Sequence variants of a minibinder against a bacterial NAD(P)-binding domain-containing protein

The starting design was a 64-residue, three-helix minibinder that lay against a bacterial NAD(P)-binding domain-containing protein, mainly through its first two helices. No measurements enter this account; every structure and every effect on binding was computed.

Target sequence: MRLVVWGAGELGGRVAIQWAPSGGPVVGLTQGTSRHDDLRRAGVEPRLGSAVDVLTPDDVLLLALPGNAKQKAAVDALQHTPPPGRAVLISSTGYYGTPVGRVDEETPSGQTQHAINVASAEHAFRTWAGANGVVMRFGGLYRPGRGPMSALLRRGAAPEGAPNRTLALIHYADAVTATLAALRHPAPETTYVGVVPPCPTRCEFYTRACEVAGLPEPMFTSPLSHPPAEYDVTRLMRDLLPEPAHPDWRDALAV

Starting design: LSEEMIAVMDKLFFMEPEERKAFLEEEKAAAAAAASSSSSSSSEEASKTMEELLWLAKLFKKID

The predicted pose of the binder on its target:
Amino acid sequence: MRLVVWGAGELGGRVAIQWAPSGGPVVGLTQGTSRHDDLRRAGVEPRLGSAVDVLTPDDVLLLALPGNAKQKAAVDALQHTPPPGRAVLISSTGYYGTPVGRVDEETPSGQTQHAINVASAEHAFRTWAGANGVVMRFGGLYRPGRGPMSALLRRGAAPEGAPNRTLALIHYADAVTATLAALRHPAPETTYVGVVPPCPTRCEFYTRACEVAGLPEPMFTSPLSHPPAEYDVTRLMRDLLPEPAHPDWRDALAV
Amino acid sequence: LSEEMIAVMDKLFFMEPEERKAFLEEEKAAAAAAASSSSSSSSEEASKTMEELLWLAKLFKKID
Repeated sequence: MRLVVWGAGELGGRVAIQWAPSGGPVVGLTQGTSRHDDLRRAGVEPRLGSAVDVLTPDDVLLLALPGNAKQKAAVDALQHTPPPGRAVLISSTGYYGTPVGRVDEETPSGQTQHAINVASAEHAFRTWAGANGVVMRFGGLYRPGRGPMSALLRRGAAPEGAPNRTLALIHYADAVTATLAALRHPAPETTYVGVVPPCPTRCEFYTRACEVAGLPEPMFTSPLSHPPAEYDVTRLMRDLLPEPAHPDWRDALAV
Repeated sequence: LSEEMIAVMDKLFFMEPEERKAFLEEEKAAAAAAASSSSSSSSEEASKTMEELLWLAKLFKKID
């Protein structure tokens, strides 16, 4: 069974590389050739551009393009291609906007422009893939050394308001594991919230970030503004990620 | 920054450079469309949003 990855970037490329040893043939599509040597070395067949003329009905598809406009355009280009028996779309918890309280896969989309764009790409994908499609709404992907911390340090800025807002997070490696599981699962659900609790509040996250950097504890200029969101990940943990390798977001900020 | 732009900044933190670029272009396009609207209050809000988005794009360009 061949995997076709449309968008073999950081997440899609890692999924392709981990598929290759045990899953059979894998094609990784990119916009440029800079990743091609590494992909080829790992047993991934690199190609430029679109999966439209590459994809066959017996393939498994991963859509992991950077940006909702690119994802929607890719799905639109596939409208006359029969969907494979399994397709996975990498989506985002941006679907929910700025939620409060409990969030699950049935929670309505948010009303911010980003949420509208996420929902539009998901809708196009669902229309095309039908029951064969799985949508992964990942939180912020993190790994050691990633984020705006260096910009904050250079500016000496305290984080601004909304200290109680939840940051939806998942470690990069766990997102790869969950994606591979979604590609292989015999009977997945159509949508998953891809977040690994406990998630920090902004206050908790930036306090830890300053601590790791040896900086004074941040001061938020606003009082608490709303209750935090709580992501219900029962579906994810049951089907795709029963034992997250990185259950503690603090480890992503470790030295 | 406005509360909405704080949320945008947090999202940008956890995006890959190419995804971040695509996100900012989409948000700027939406703000530009709203700034050309016939409503003066809608146009003023969109212009402020555009200024904040340009500031965020500049900040993250230094990181990327």

In binder helix 1, Asp10 paired with target Arg202, while Phe13 and Phe14 met a largely nonpolar target surface including Pro148, Leu169 and Phe205. Glu16, in the following binder loop, faced target Arg143 and Arg146. Helix 2 ran past target Pro66, Asn68, Ala69, Gln113 and His114, and the end of helix 3 approached target Ala151 and Arg155. Each variant was made from, and compared with, the best design at that point, termed the template.

1. D10Y replaced the helix 1 aspartate that formed a salt bridge with target Arg202, hydrogen-bonded to Tyr206 and touched Leu167. For this variant, the interface was predicted to be far weaker, and the template was retained. The binder could not be placed reliably on the target. Tyrosine presumably forfeited the charge pairing while adding considerable bulk.

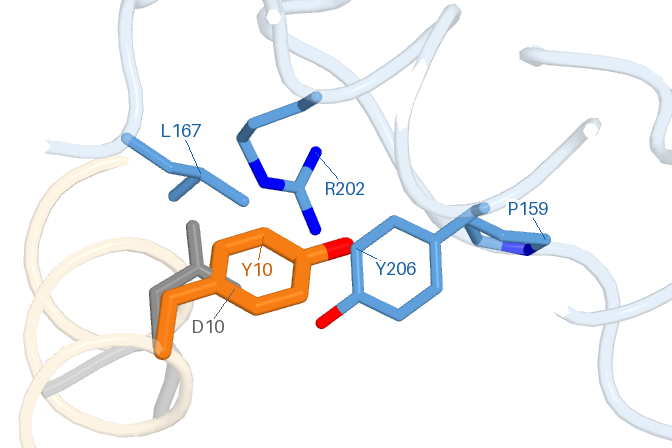
D10Y overlaid on the template pose near target Leu167, Arg202 and Tyr206, with the old side chain gray, the new one orange and target residues blue. The close-ups each come from a single predicted structure, whose polar contacts are dashed; the discussion ignores those that don't recur across predictions.

2. D10I put isoleucine at the same binder position, opposite target Arg202 and Tyr206. The predicted effect was a far looser hold, and the change was dropped. No dependable binding mode emerged. Since neither an aromatic nor an aliphatic side chain served, loss of the carboxylate was the likely common cause.

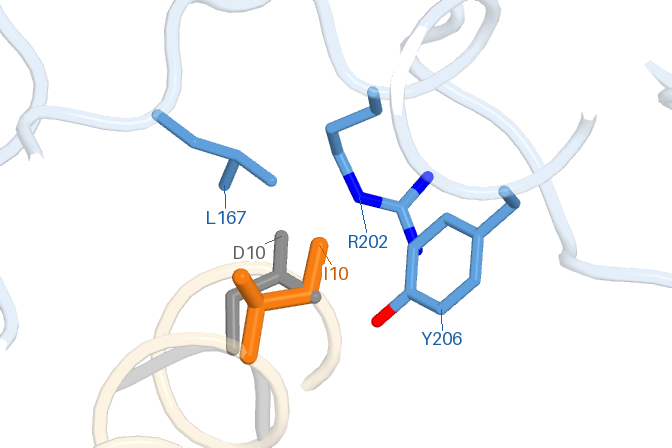
D10I overlaid on the template pose, with target Leu167, Arg202 and Tyr206.

3. E26Q/E27K altered helix 2, where Glu26 hydrogen-bonded to the backbone of target Asn68 and Ala69, and Glu27 rested against target Gln113. The resulting design was predicted to be a much looser binder than the template and was set aside. Its position on the target was uncertain. Weaker hydrogen bonding by a neutral amide or the charge reversal could have been responsible, but the two were not separated.

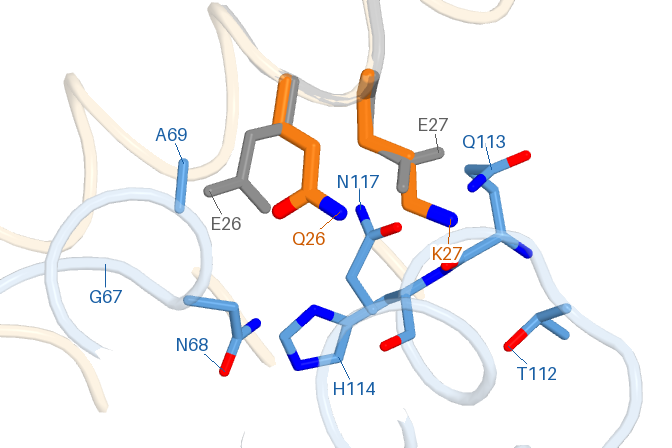
E26Q/E27K overlaid on the template pose, with target Asn68, Ala69, Gln113 and His114.

4. F23N exchanged the helix 2 phenylalanine lying against target His114 for asparagine. After this change, the binder was expected to hold the target far more loosely than the template, which was kept. The modelled complex was unreliable. A small polar amide probably could not reproduce the contact between the two rings.

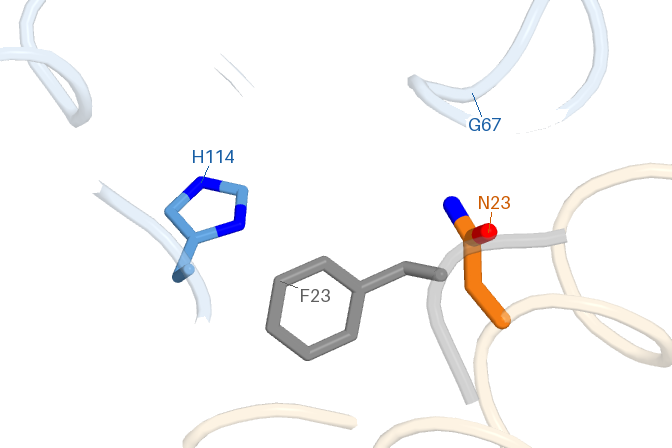
F23N, with target Gly67 and His114.

5. E18L/R20D changed binder Glu18, which touched target Pro66, and binder Arg20, which sat near the like charge of target Arg146. For this variant, computed binding was far worse, and neither change was retained. No trustworthy placement was obtained. Any relief of charge repulsion was apparently outweighed, although the pair alone could not show which change was costly.

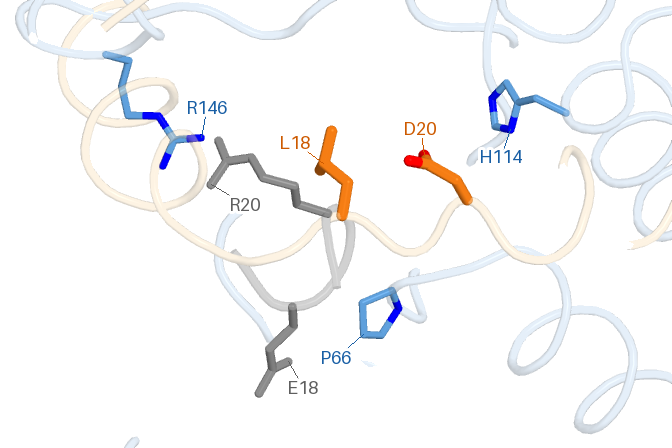
E18L/R20D overlaid on the template pose, with target Pro66, His114 and Arg146.

6. I6Y/A7I enlarged neighbouring residues of helix 1, where Ile6 contacted target Gly161 and Arg202, and Ala7 only grazed target Thr98 and Arg165. The predicted effect was a tighter hold, and this variant became the template. Tyr6 lay against target Glu160 and Gly161 and hydrogen-bonded to Glu160, while Ile7 settled against Thr98 and Arg165. Binder Glu3 gained a hydrogen bond to the backbone of target Ala162, and binder Leu1 lost its backbone bond to target Glu160. The larger side chains probably filled spare room, though neither could be credited alone.

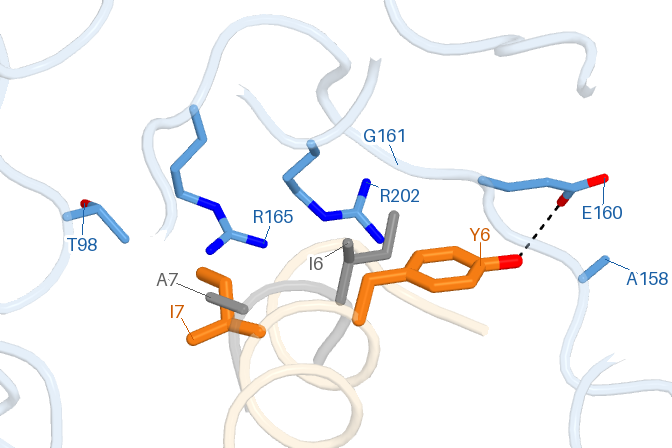
I6Y/A7I, with target Thr98, Glu160, Gly161 and Arg165.

7. E18L, now alone, replaced the binder glutamate beside target Pro66. The resulting design was modelled as a looser binder than the template and was not kept. Leu18 still touched Pro66, but binder Glu16 lost its hydrogen bond to target Tyr172, suggesting a disturbance of the adjacent loop. The larger loss in variant 5 hinted at an added cost from R20D, although the templates differed.

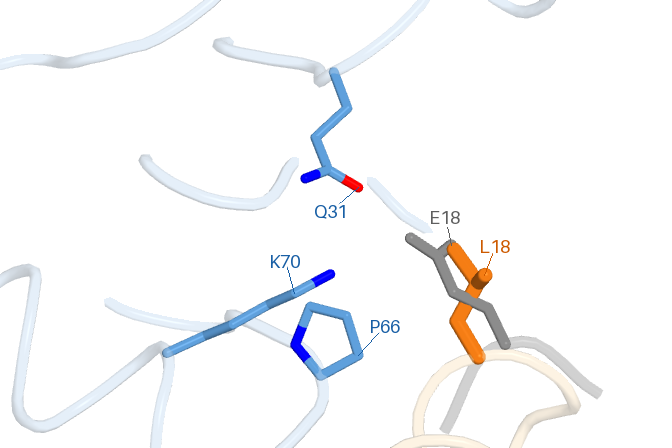
E18L, with target Gln31, Pro66 and Lys70.

8. K11I/E19Q removed the charges of binder Lys11, which contacted target His114, and binder Glu19, which contacted target Pro66. After these changes, the binder was predicted to hold on more tightly, and both were carried forward. In a shifted pose, Ile11 maintained the His114 contact, whereas Gln19 had no persistent partner. Binder Glu3 gained a salt bridge with target Arg165 and binder Glu4 reached target Thr112 and Gln113, while some contacts lapsed, including binder Phe14 with target Tyr142. A nonpolar neighbour may have suited His114 better than lysine did, but the contribution of each change was unresolved.

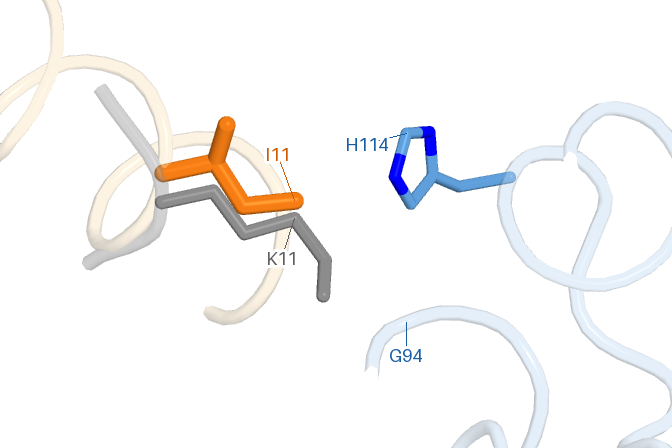
K11I, with target Gly94 and His114.

9. F23L substituted leucine for the binder ring that met target His114. For this variant, the interface was computed to be far weaker, and the template stood. No binding orientation could be assigned with confidence. Taken with F23N, this suggested that hydrophobicity was insufficient and that the size or flat face of the ring mattered.

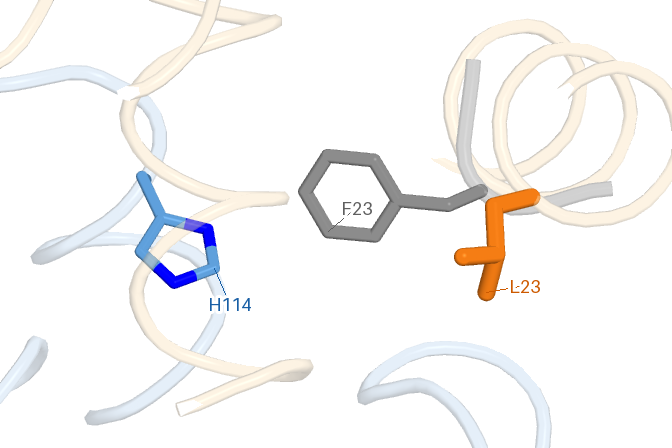
F23L overlaid on the template pose, with target His114.

10. F13D placed a carboxylate where binder Phe13 contacted target Pro148, Ala151, Leu152, Arg155 and Pro159. The predicted effect was a looser hold, and the change was discarded. Asp13 still touched Pro148 and Ala151, and it formed a salt bridge with target Arg155 and a hydrogen bond with Tyr206. It did not reach Leu152 or Pro159, however, and binder Phe14 lost contact with target Phe205. The new polar bonds apparently did not repay the lost nonpolar packing.

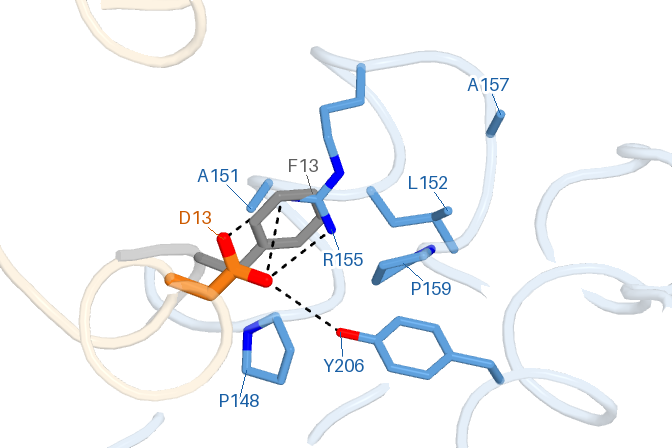
F13D, with target Pro148, Ala151, Leu152, Arg155, Pro159 and Tyr206.

11. F13D/E16S combined that change with replacement of binder Glu16, which formed a salt bridge with target Arg146. The resulting design was predicted to be a far looser binder than the template and was rejected. The pose moved; Asp13 made the same contacts as in variant 10, and Ser16 scarcely reached target Glu10 and Arg146. Comparison with F13D alone pointed to a further penalty from E16S, plausibly through the missing salt bridge.

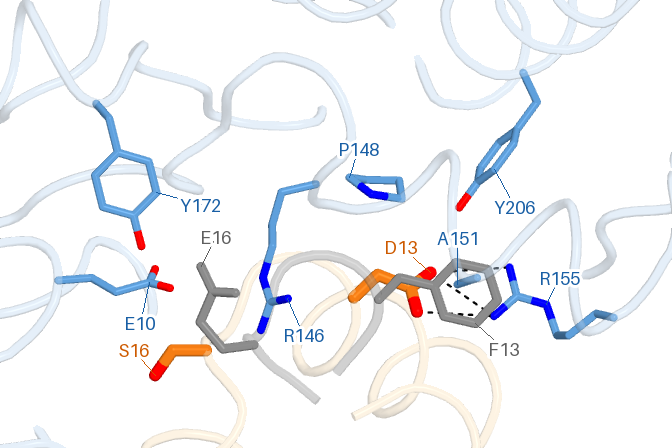
F13D/E16S, with target Glu10, Arg146, Pro148, Arg155 and Tyr206.

12. A35I changed a helix 2 alanine that had no sustained contact with the target. After this change, the binder was expected to hold on more tightly, and the variant became the template. Ile35 likewise stayed clear of the target. Binder Glu16 gained contact with target Glu10 and a hydrogen bond to the backbone of target Gly147, and binder Glu18 met target Pro66, while binder Glu3 and Glu4 gave up the interactions gained in variant 8. The contacts did not explain the gain, which may have been indirect.

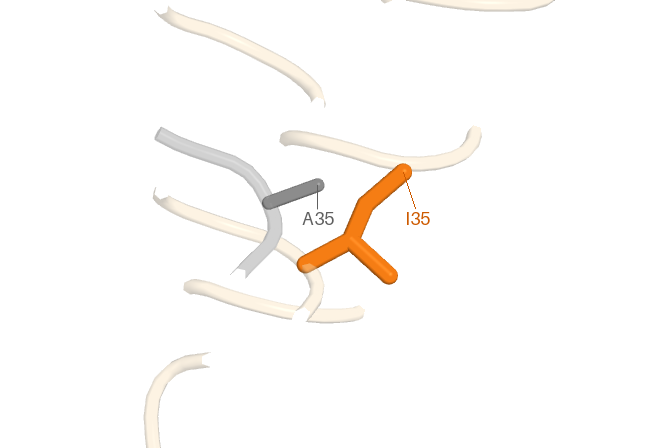
A35I, with no target residue near enough to be drawn.

13. E3F/E27Q replaced binder Glu3, which touched target Leu224, and binder Glu27, which contacted target Gln113 and hydrogen-bonded to the His114 backbone. For this variant, predicted binding was far worse, and the template was unchanged. Phe3 lay against target Leu224 and His226, and Gln27 kept the Gln113 contact without the backbone bond. Binder Glu16 also lost its bond to target Gly147. These missing hydrogen bonds may have outweighed the added packing, though neither change was tested alone.

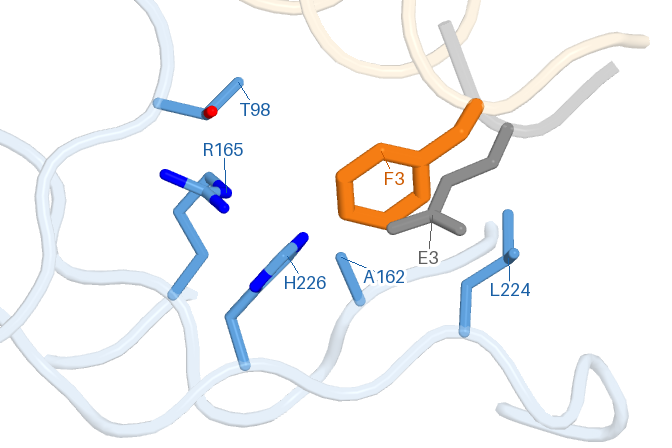
E3F, with target Arg165, Leu224 and His226.

14. D10E/F23L lengthened the binder acid that engaged target Arg165, Arg202 and Tyr206, and replaced the ring beside target His114. The computed effect was a far looser hold, and both changes were dropped. The binder again lacked a reliable placement. Because F23L alone had been similarly damaging, the result said little about glutamate at position 10.

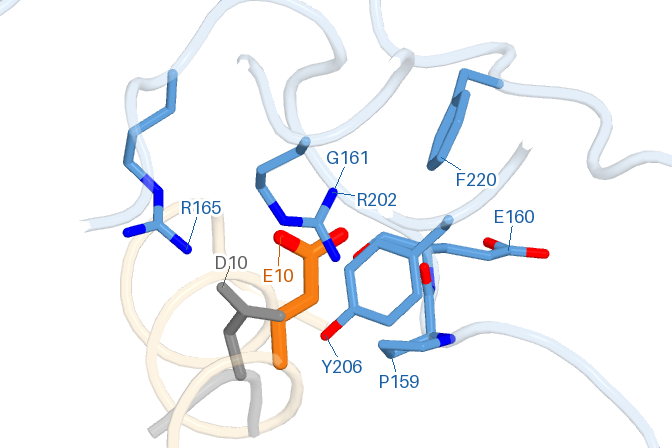
D10E overlaid on the template pose, with target Arg165, Arg202 and Tyr206.

15. F23L/E27Q altered binder Phe23, which rested on target His114, and binder Glu27, which bonded to that histidine's backbone and touched target Gln113. The resulting design was predicted to be a much looser binder than the template and was not adopted. Leu23 only brushed His114, and Gln27 touched Gln113 and His114 without the hydrogen bond. The pose shifted, and binder Asp10 lost its salt bridge to target Arg165 and its packing against Tyr206. Loss of the ring could have sufficed, leaving the role of E27Q uncertain.

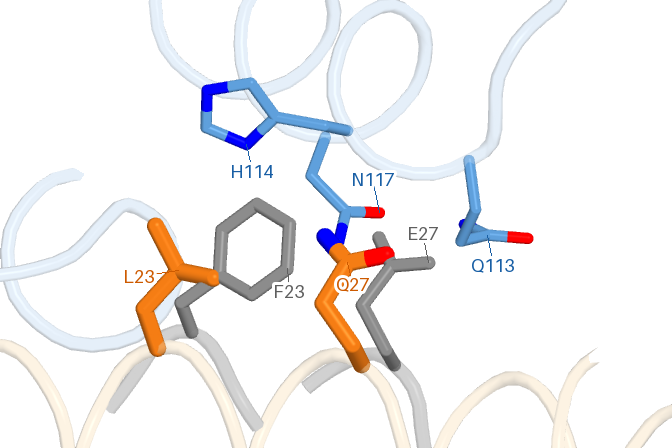
F23L/E27Q, with target Gln113, His114 and Asn117.

The best design overall was variant 12, which carried I6Y/A7I/K11I/E19Q/A35I. It was predicted to bind far better than the starting design, through a confidently modelled interface.

Final design: LSEEMYIVMDILFFMEPEQRKAFLEEEKAAAAAAISSSSSSSSEEASKTMEELLWLAKLFKKID

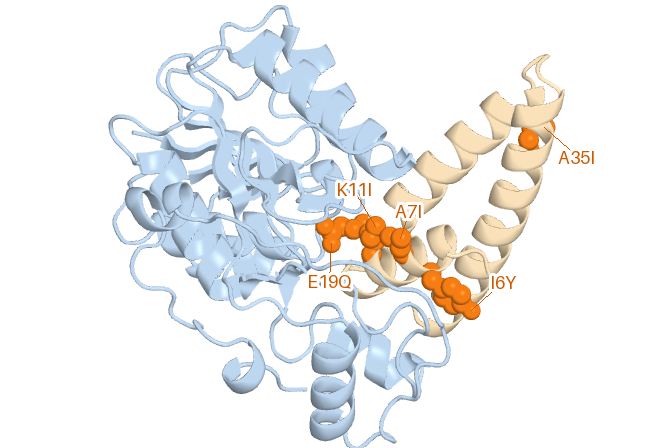
The final complex, with the target pale blue, the binder pale orange and side chains that differ from the start as orange spheres.

For this target, the predictions favored a helix 1 with aspartate at position 10, facing target Arg165, Arg202 and Tyr206, flanked by substantial uncharged side chains. Binder Phe13 covered the target patch around Pro148, Leu152 and Pro159, and binder Phe14, which was never varied, met target Leu167, Leu169 and Phe205. Binder Tyr6 with Ile7, and Ile11 with Gln19, were favored as pairs, and Ile35 was favored away from the interface. The loop appeared to need a glutamate at position 16, long enough to reach target Arg146, Gly147 and Tyr172. On helix 2, the predictions favored an aromatic ring at position 23 against target His114, glutamate at 18 and, on the evidence of combined changes only, glutamates at 26 and 27 to accept hydrogen bonds from the target backbone. They argued against bulky neutral residues at position 10, smaller nonaromatic residues at 23, leucine at 18, and trading the packing of binder Phe13 for a salt bridge.